Substitutions in an antibody Fv against GTPase Der

The target is the KH-like domain of GTPase Der from Stenotrophomonas maltophilia: KTFTTSEVNKALEVAYETNPPPTIRGHVSKLRYVHPAGANPPTFIVHGTRLKELQESYKRYLENFFRKRFKLIGTPVSFIFREGT

The starting Fv, with heavy and light chains each numbered sequentially: VH: QVQLVQSGAEVKKPGASVKVSCKASGYTKTSYEIHWVRQAPGQGLEWMGYIDMQDDDIKYAQNFQDRVTMTRDTSISTAYMELSRLRSDDTAVYYCARSRTVGQYGLFAYWGQGTTVTVSS VL: DIVMSQSPSSLSASVGDRVTITCKSSQSLSSEEMDIDFLAWYQQKPGKSPKLLIYWASTLQSGVPDRFSGSGSGTDFTLTISSLQPEDFATYYCQQQYEGITFGQGTKLEIK

Predicted structure:
Amino acid sequence: KTFTTSEVNKALEVAYETNPPPTIRGHVSKLRYVHPAGANPPTFIVHGTRLKELQESYKRYLENFFRKRFKLIGTPVSFIFREGT
Amino acid sequence: QVQLVQSGAEVKKPGASVKVSCKASGYTKTSYEIHWVRQAPGQGLEWMGYIDMQDDDIKYAQNFQDRVTMTRDTSISTAYMELSRLRSDDTAVYYCARSRTVGQYGLFAYWGQGTTVTVSS
Amino acid sequence: DIVMSQSPSSLSASVGDRVTITCKSSQSLSSEEMDIDFLAWYQQKPGKSPKLLIYWASTLQSGVPDRFSGSGSGTDFTLTISSLQPEDFATYYCQQQYEGITFGQGTKLEIK
């Protein structure tokens, strides 16, 4: 199964709007863009700032959200987080 | 629906400062950026910088970095842009515009009505 | 800074005409990894704020008529209006969001 950049960015937007990352020391992790990067397993690369500060629980939230939204229940889903401006 | 309402027109002398406000209405529970863009008479659009309305993340365009200050008051959902040491070529319409921080960064779907700043002796 | 150059600076056209406006950037706006060209188009009428038409080179903004389309990749981009309507006479700007934010100088579309 393949994904478009448009649909994965919409998924990230909805996930973020539903449950934004917590503020840490007055700063917010910013999830700027996401794109598909592989299919076995489905892999998504998130670009943004302050991503090393994301809690593992938030990363699990994103995995679960994408798994449900794209009907991948029972399929491992991988996220890679890359910091950049 | 998101709306951006800006303060009224200003007339200033060279050397003075101007502070323009941009009040955002519409509920949001997420971070968003307010960008400032100006347009001199008969000219194009010039990006000045942004401020994030939640965490004070700020970026200024290089041409304005020594004269511009962007601030915000989250209790009234208002961003401010202050430009100091005004000169006649700062005469322009100053817009605020909203960008989201996810998926559509730098895409301005919402704009204020503009604030005309006239700098004349 | 990435310089954005639009062509032509102005043009005259009639209702019903097909119009193309080009935009060139001083460096590539493509992310091959993300499959995005970071290029947007705006319309601005006199005395009004700009209106977003197209983003990521070819994605139509919600509520924008489908007579507007965008194409191109890398450094060369085109905005096309397939059949001009009276409300389309305006100034059009391209905008890059690849590194910082810069706008083209504008293209004024006038009634002939």

All structures and outcomes here are computed predictions, not experimental measurements.

Trial 1. If heavy T30->S/D55->K goes into the binder, is the complex more or less stable?

Prediction: Less stable. In the starting design, heavy T30 rests against target Y16, E17 and P20, and heavy D55 forms a salt bridge with target K30. The variant has no reliable pose, but lysine may repel target K30, and serine offers less packing surface.

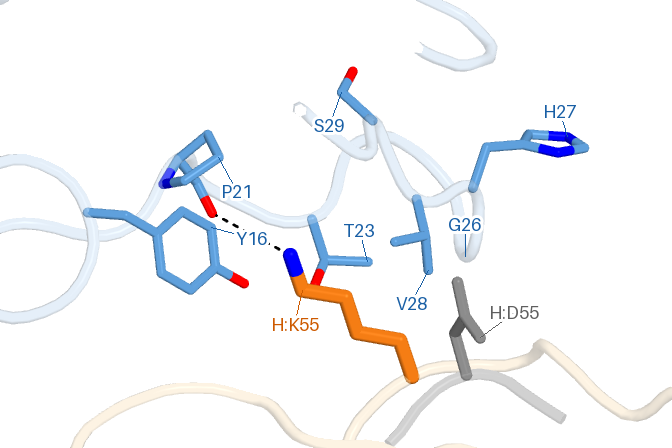
Heavy D55->K near target G26, H27 and V28, with the old side chain gray, the new orange and the target blue. These views use one predicted model apiece and draw its polar contacts as dashes; the description keeps to bonds found in a majority of the models.

Trial 2. Would the heavy D57->Q/R100->N variant bind less well than the starting design?

Prediction: No, about as well. Salt bridges from heavy D57 to target K30 and heavy R100 to target E13 give way to glancing contacts, suggesting that neither is essential here. The starting design stays.

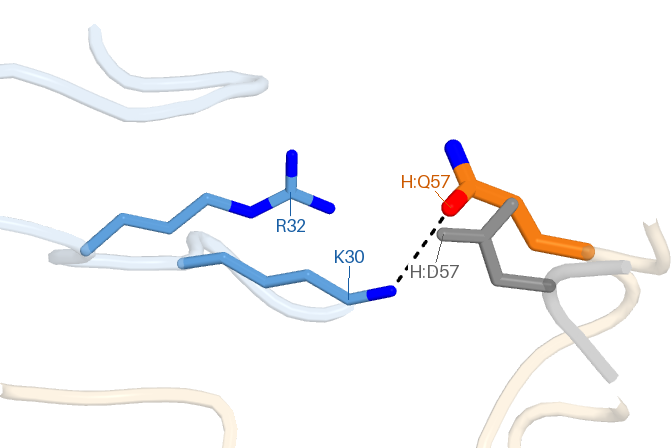
Heavy D57->Q near target K30 and R32.

Trial 3. Does heavy K29->H/D55->F improve complementarity at the interface?

Prediction: No, binding worsens greatly, and the variant cannot be placed with confidence. Heavy K29 only grazes the target, whereas heavy D55 pairs with target K30. Losing that acid again is a plausible cost, though neither trial isolates it.

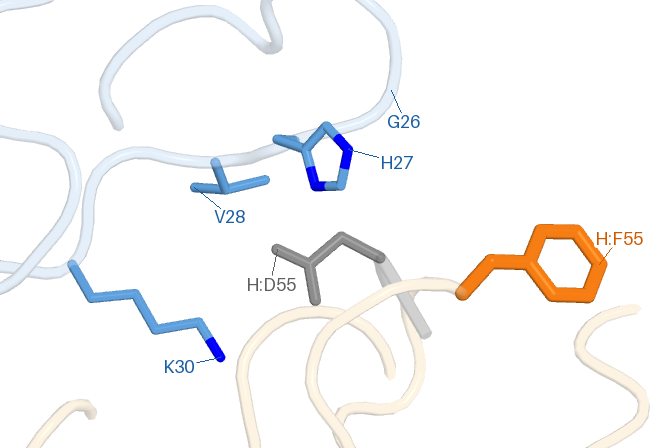
Heavy D55->F, overlaid on the earlier pose, near target V28 and K30.

Trial 4. Were the binder to carry heavy Y50->E/D52->Y, how would it fare?

Prediction: Likely better, and this becomes the best design so far. In CDR-H2, heavy 52 trades its salt bridge with target K30 for packing against target V28 and K30 and a hydrogen bond to target Y16. Tyrosine may suit this partly nonpolar patch by offering both a ring and a hydroxyl. Heavy 50, previously without steady contact, now brushes target R32 and may share the credit.

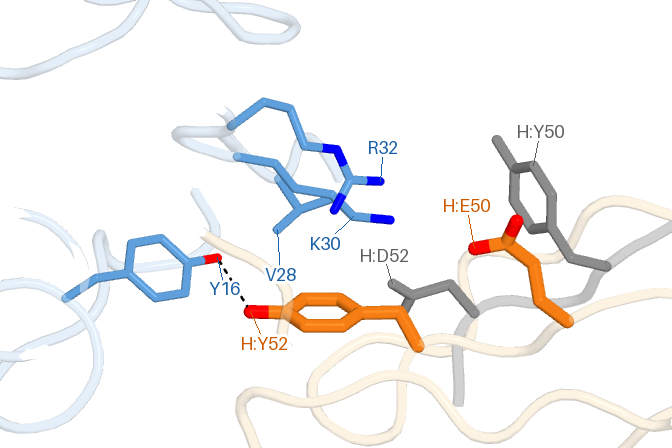
Heavy Y50->E/D52->Y with target Y16, V28, K30 and R32.

Trial 5. Would heavy D57->E/G103->I compromise the binder's hold?

Prediction: Yes, probably. Heavy 57 keeps its salt bridge with target K30. In CDR-H3, isoleucine at heavy 103 packs against target L12, Y16 and L31, but glycine's backbone hydrogen bond to the target R32 backbone disappears. The added packing may not repay that loss.

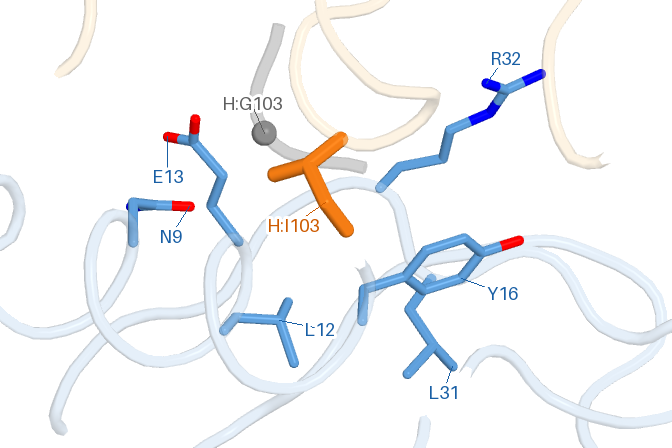
Heavy G103->I, with the old binder overlaid on the new pose, near target L12, Y16, L31 and R32.

Trial 6. Does heavy V102->K/G103->W weaken or strengthen the binder's grip?

Prediction: It weakens it sharply, leaving no dependable pose. Heavy V102 nestles among target L12, E13, Y16 and L31, beside the backbone bond made by heavy G103. Lysine probably brings charge into a largely nonpolar site, while tryptophan may crowd the backbones apart.

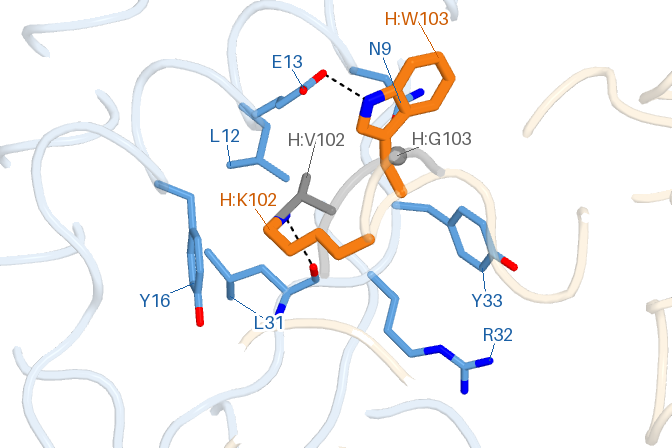
Heavy V102->K/G103->W among target L12, Y16, L31 and R32.

Trial 7. With heavy T101->D/light D35->N, is the complex more or less stable?

Prediction: Less stable. Heavy T101 lies against target Y16 and K30 and makes a backbone hydrogen bond to target R32. Aspartate instead sits near target E13 and E17, where like charges presumably repel. Light 35 only skims target T5 in either form.

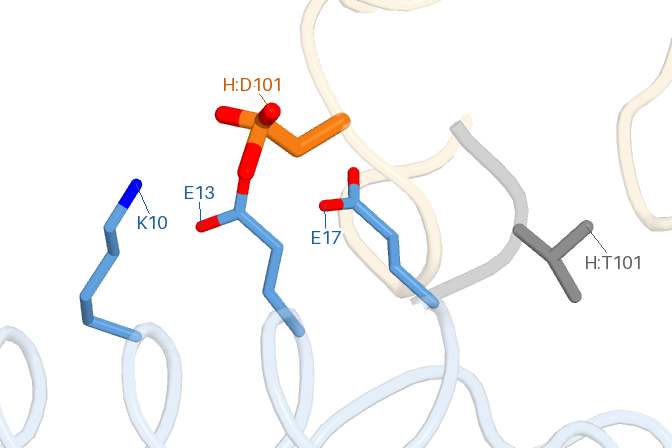
Heavy T101->D, with the old binder overlaid on the new pose, near target E13 and E17.

Trial 8. Would the heavy S31->Y/G103->E variant bind less well than the best design so far?

Prediction: Yes, far less well. Beforehand, heavy S31 touches target Y16 and P20, and heavy G103 pairs with the target R32 backbone. No trustworthy pose emerges, but glutamate may be too large and too charged for the glycine's place.

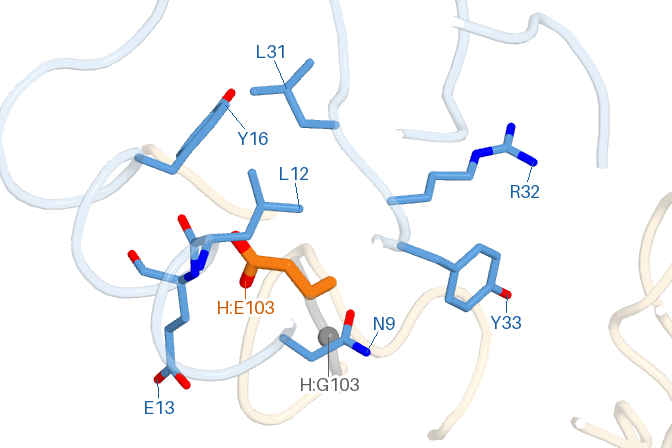
Heavy G103->E near target L12, L31 and R32.

Trial 9. Does heavy Q54->G/V102->L improve the fit to the target?

Prediction: No, binding becomes much worse, and the pose is uncertain. Glycine removes the side chain of heavy Q54, which hydrogen-bonds to the target P21 backbone. Leucine, although nonpolar, may not fit valine's niche between target L12, Y16 and L31. Either substitution could be responsible.

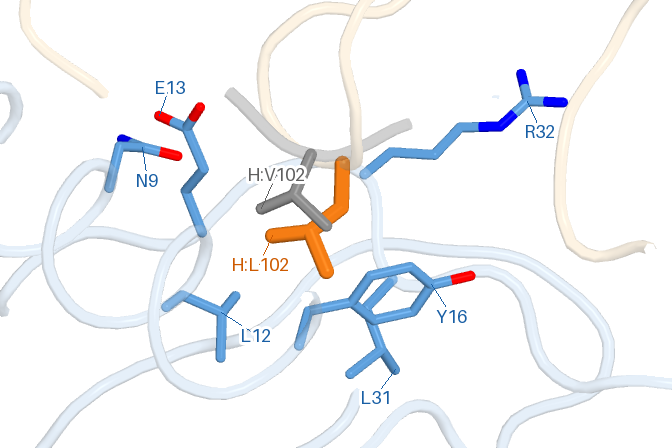
Heavy V102->L among target L12, E13, Y16 and L31.

Trial 10. Carrying heavy E33->D/Q54->I, how would the binder compare with the best design so far?

Prediction: Likely worse. Heavy E33 forms salt bridges with target K30 and R32, while the shorter aspartate keeps only the latter. Heavy 54 exchanges its hydrogen bond to target P21 for packing against target V28. The lost polar contacts may outweigh the gains.

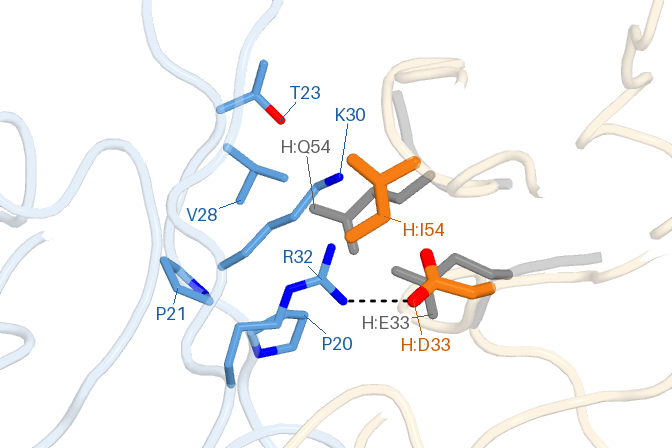
Heavy E33->D/Q54->I with target P21, V28, K30 and R32.

Trial 11. Is heavy Y105->W/light I36->L likely to loosen the hold on the target?

Prediction: Yes, it is. Either ring at heavy 105 lies against target R32, so those contacts explain little. Light 36 keeps target T5 but loses target Y33, hinting that isoleucine's branching fits better.

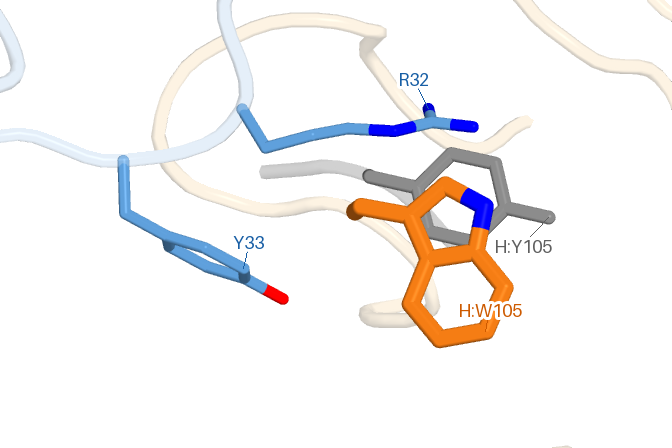
Heavy Y105->W beside target R32 and Y33.

Trial 12. Is the grip weakened or strengthened by heavy S31->Y/Y105->D?

Prediction: Weakened. Heavy 31 still touches target Y16 and P20. Heavy 105 replaces ring packing against target R32 with a salt bridge, while heavy E33 loses its own bridge to that arginine. The new acid may simply displace an existing partner.

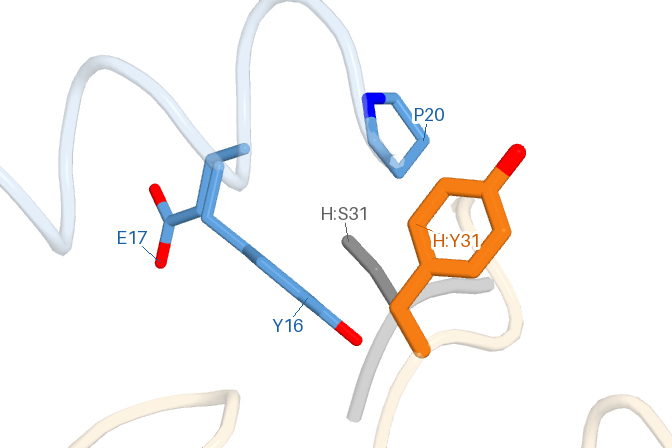
Heavy S31->Y near target Y16, E17 and P20.

Trial 13. If heavy K29->Y/light T59->E goes in, is the complex more or less stable?

Prediction: More stable, and both substitutions are carried forward. Heavy 29 gives up its packing and hydrogen bond with target E17, and light 59 has no steady contact before or after, so their contacts do not explain the gain. It may be indirect: heavy D55 gains a salt bridge with target K30, and backbone hydrogen bonds join heavy D56 to target G26 and heavy Y105 to target Y33.

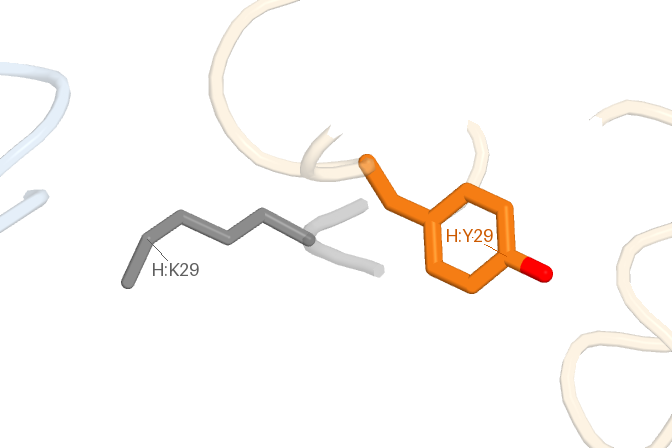
Heavy K29->Y, with the old binder overlaid on the new pose and no target residue close enough to draw.

Trial 14. Would heavy Y52->N/G103->S bind less well than the best design so far?

Prediction: Yes, less well. Heavy 52 loses its contacts with target Y16 and V28 and only grazes target K30. Serine at heavy 103 keeps a backbone hydrogen bond to target R32 and adds contacts with target Y16 and L31. However, the pose shifts, and the recently gained bonds of heavy D55 and D56 disappear. The lost ring or the added side chain could cause that shift.

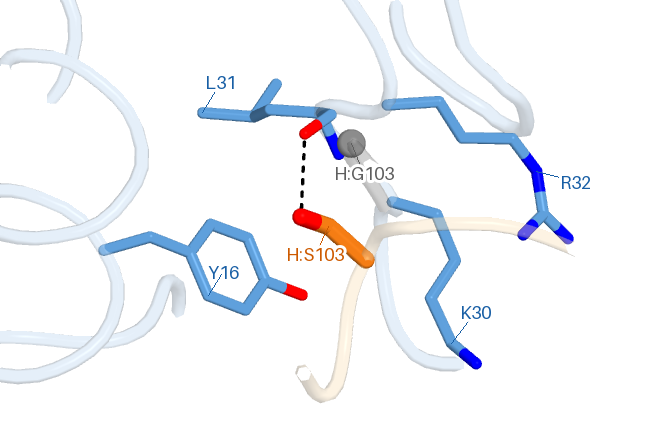
Heavy G103->S, with the old binder overlaid on the new pose, near target Y16, L31 and R32.

Trial 15. Does heavy Q104->G/light S31->D improve complementarity with the target?

Prediction: Yes, binding improves, and both substitutions are kept. Before and after, heavy 104 scarcely reaches target Y33 and light 31 has no steady contact, leaving the cause unclear. Elsewhere, light W56 gains packing against target Y33, perhaps because glycine makes room, while light E33 loses a hydrogen bond to target H35.

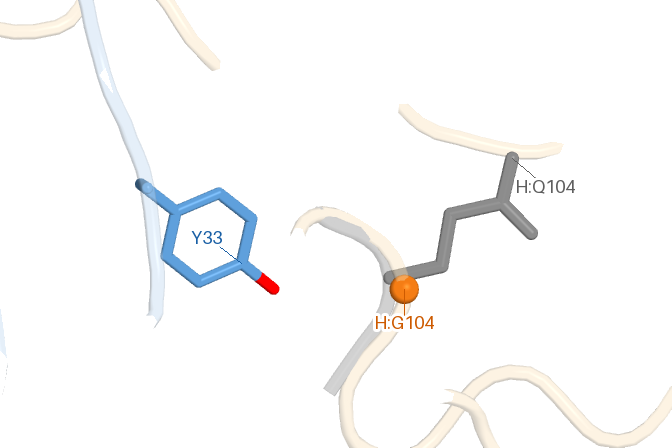
Heavy Q104->G beside target Y33.

The best design overall combines heavy K29->Y/Y50->E/D52->Y/Q104->G with light S31->D/T59->E. It is predicted to bind far better than the start, with moderate confidence in the modelled interface.

Its sequence: VH: QVQLVQSGAEVKKPGASVKVSCKASGYTYTSYEIHWVRQAPGQGLEWMGEIYMQDDDIKYAQNFQDRVTMTRDTSISTAYMELSRLRSDDTAVYYCARSRTVGGYGLFAYWGQGTTVTVSS VL: DIVMSQSPSSLSASVGDRVTITCKSSQSLSDEEMDIDFLAWYQQKPGKSPKLLIYWASELQSGVPDRFSGSGSGTDFTLTISSLQPEDFATYYCQQQYEGITFGQGTKLEIK

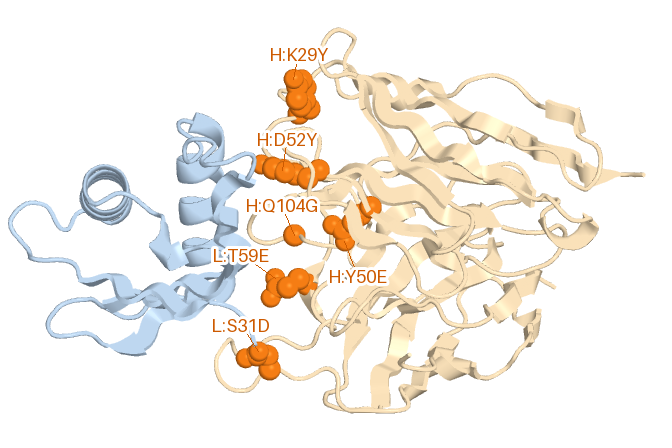
The final complex, with the target pale blue, the binder pale orange and the changed side chains as orange spheres.

What does this target want from a binder? The predictions favor a compact CDR-H3: threonine at heavy 101 against target Y16 and K30, valine at heavy 102 among target L12, Y16 and L31, and glycine at heavy 103 pairing with the target R32 backbone. Around it, they favor acids at heavy E33 and D55 for target R32 and K30, and rings at heavy Y52 for target V28 and K30 and at heavy Y105 for target R32. Nonpolar light M34, I36, F38 and W56 surround target Y33, while acidic light E33 pairs with target R82, though of these only light 36 is varied.

The predictions argue against larger residues at heavy 102 and 103, an acid at heavy 101 near target E13 and E17, and removal of the acid at heavy 55. Because substitutions come in pairs, each single-position preference remains an inference.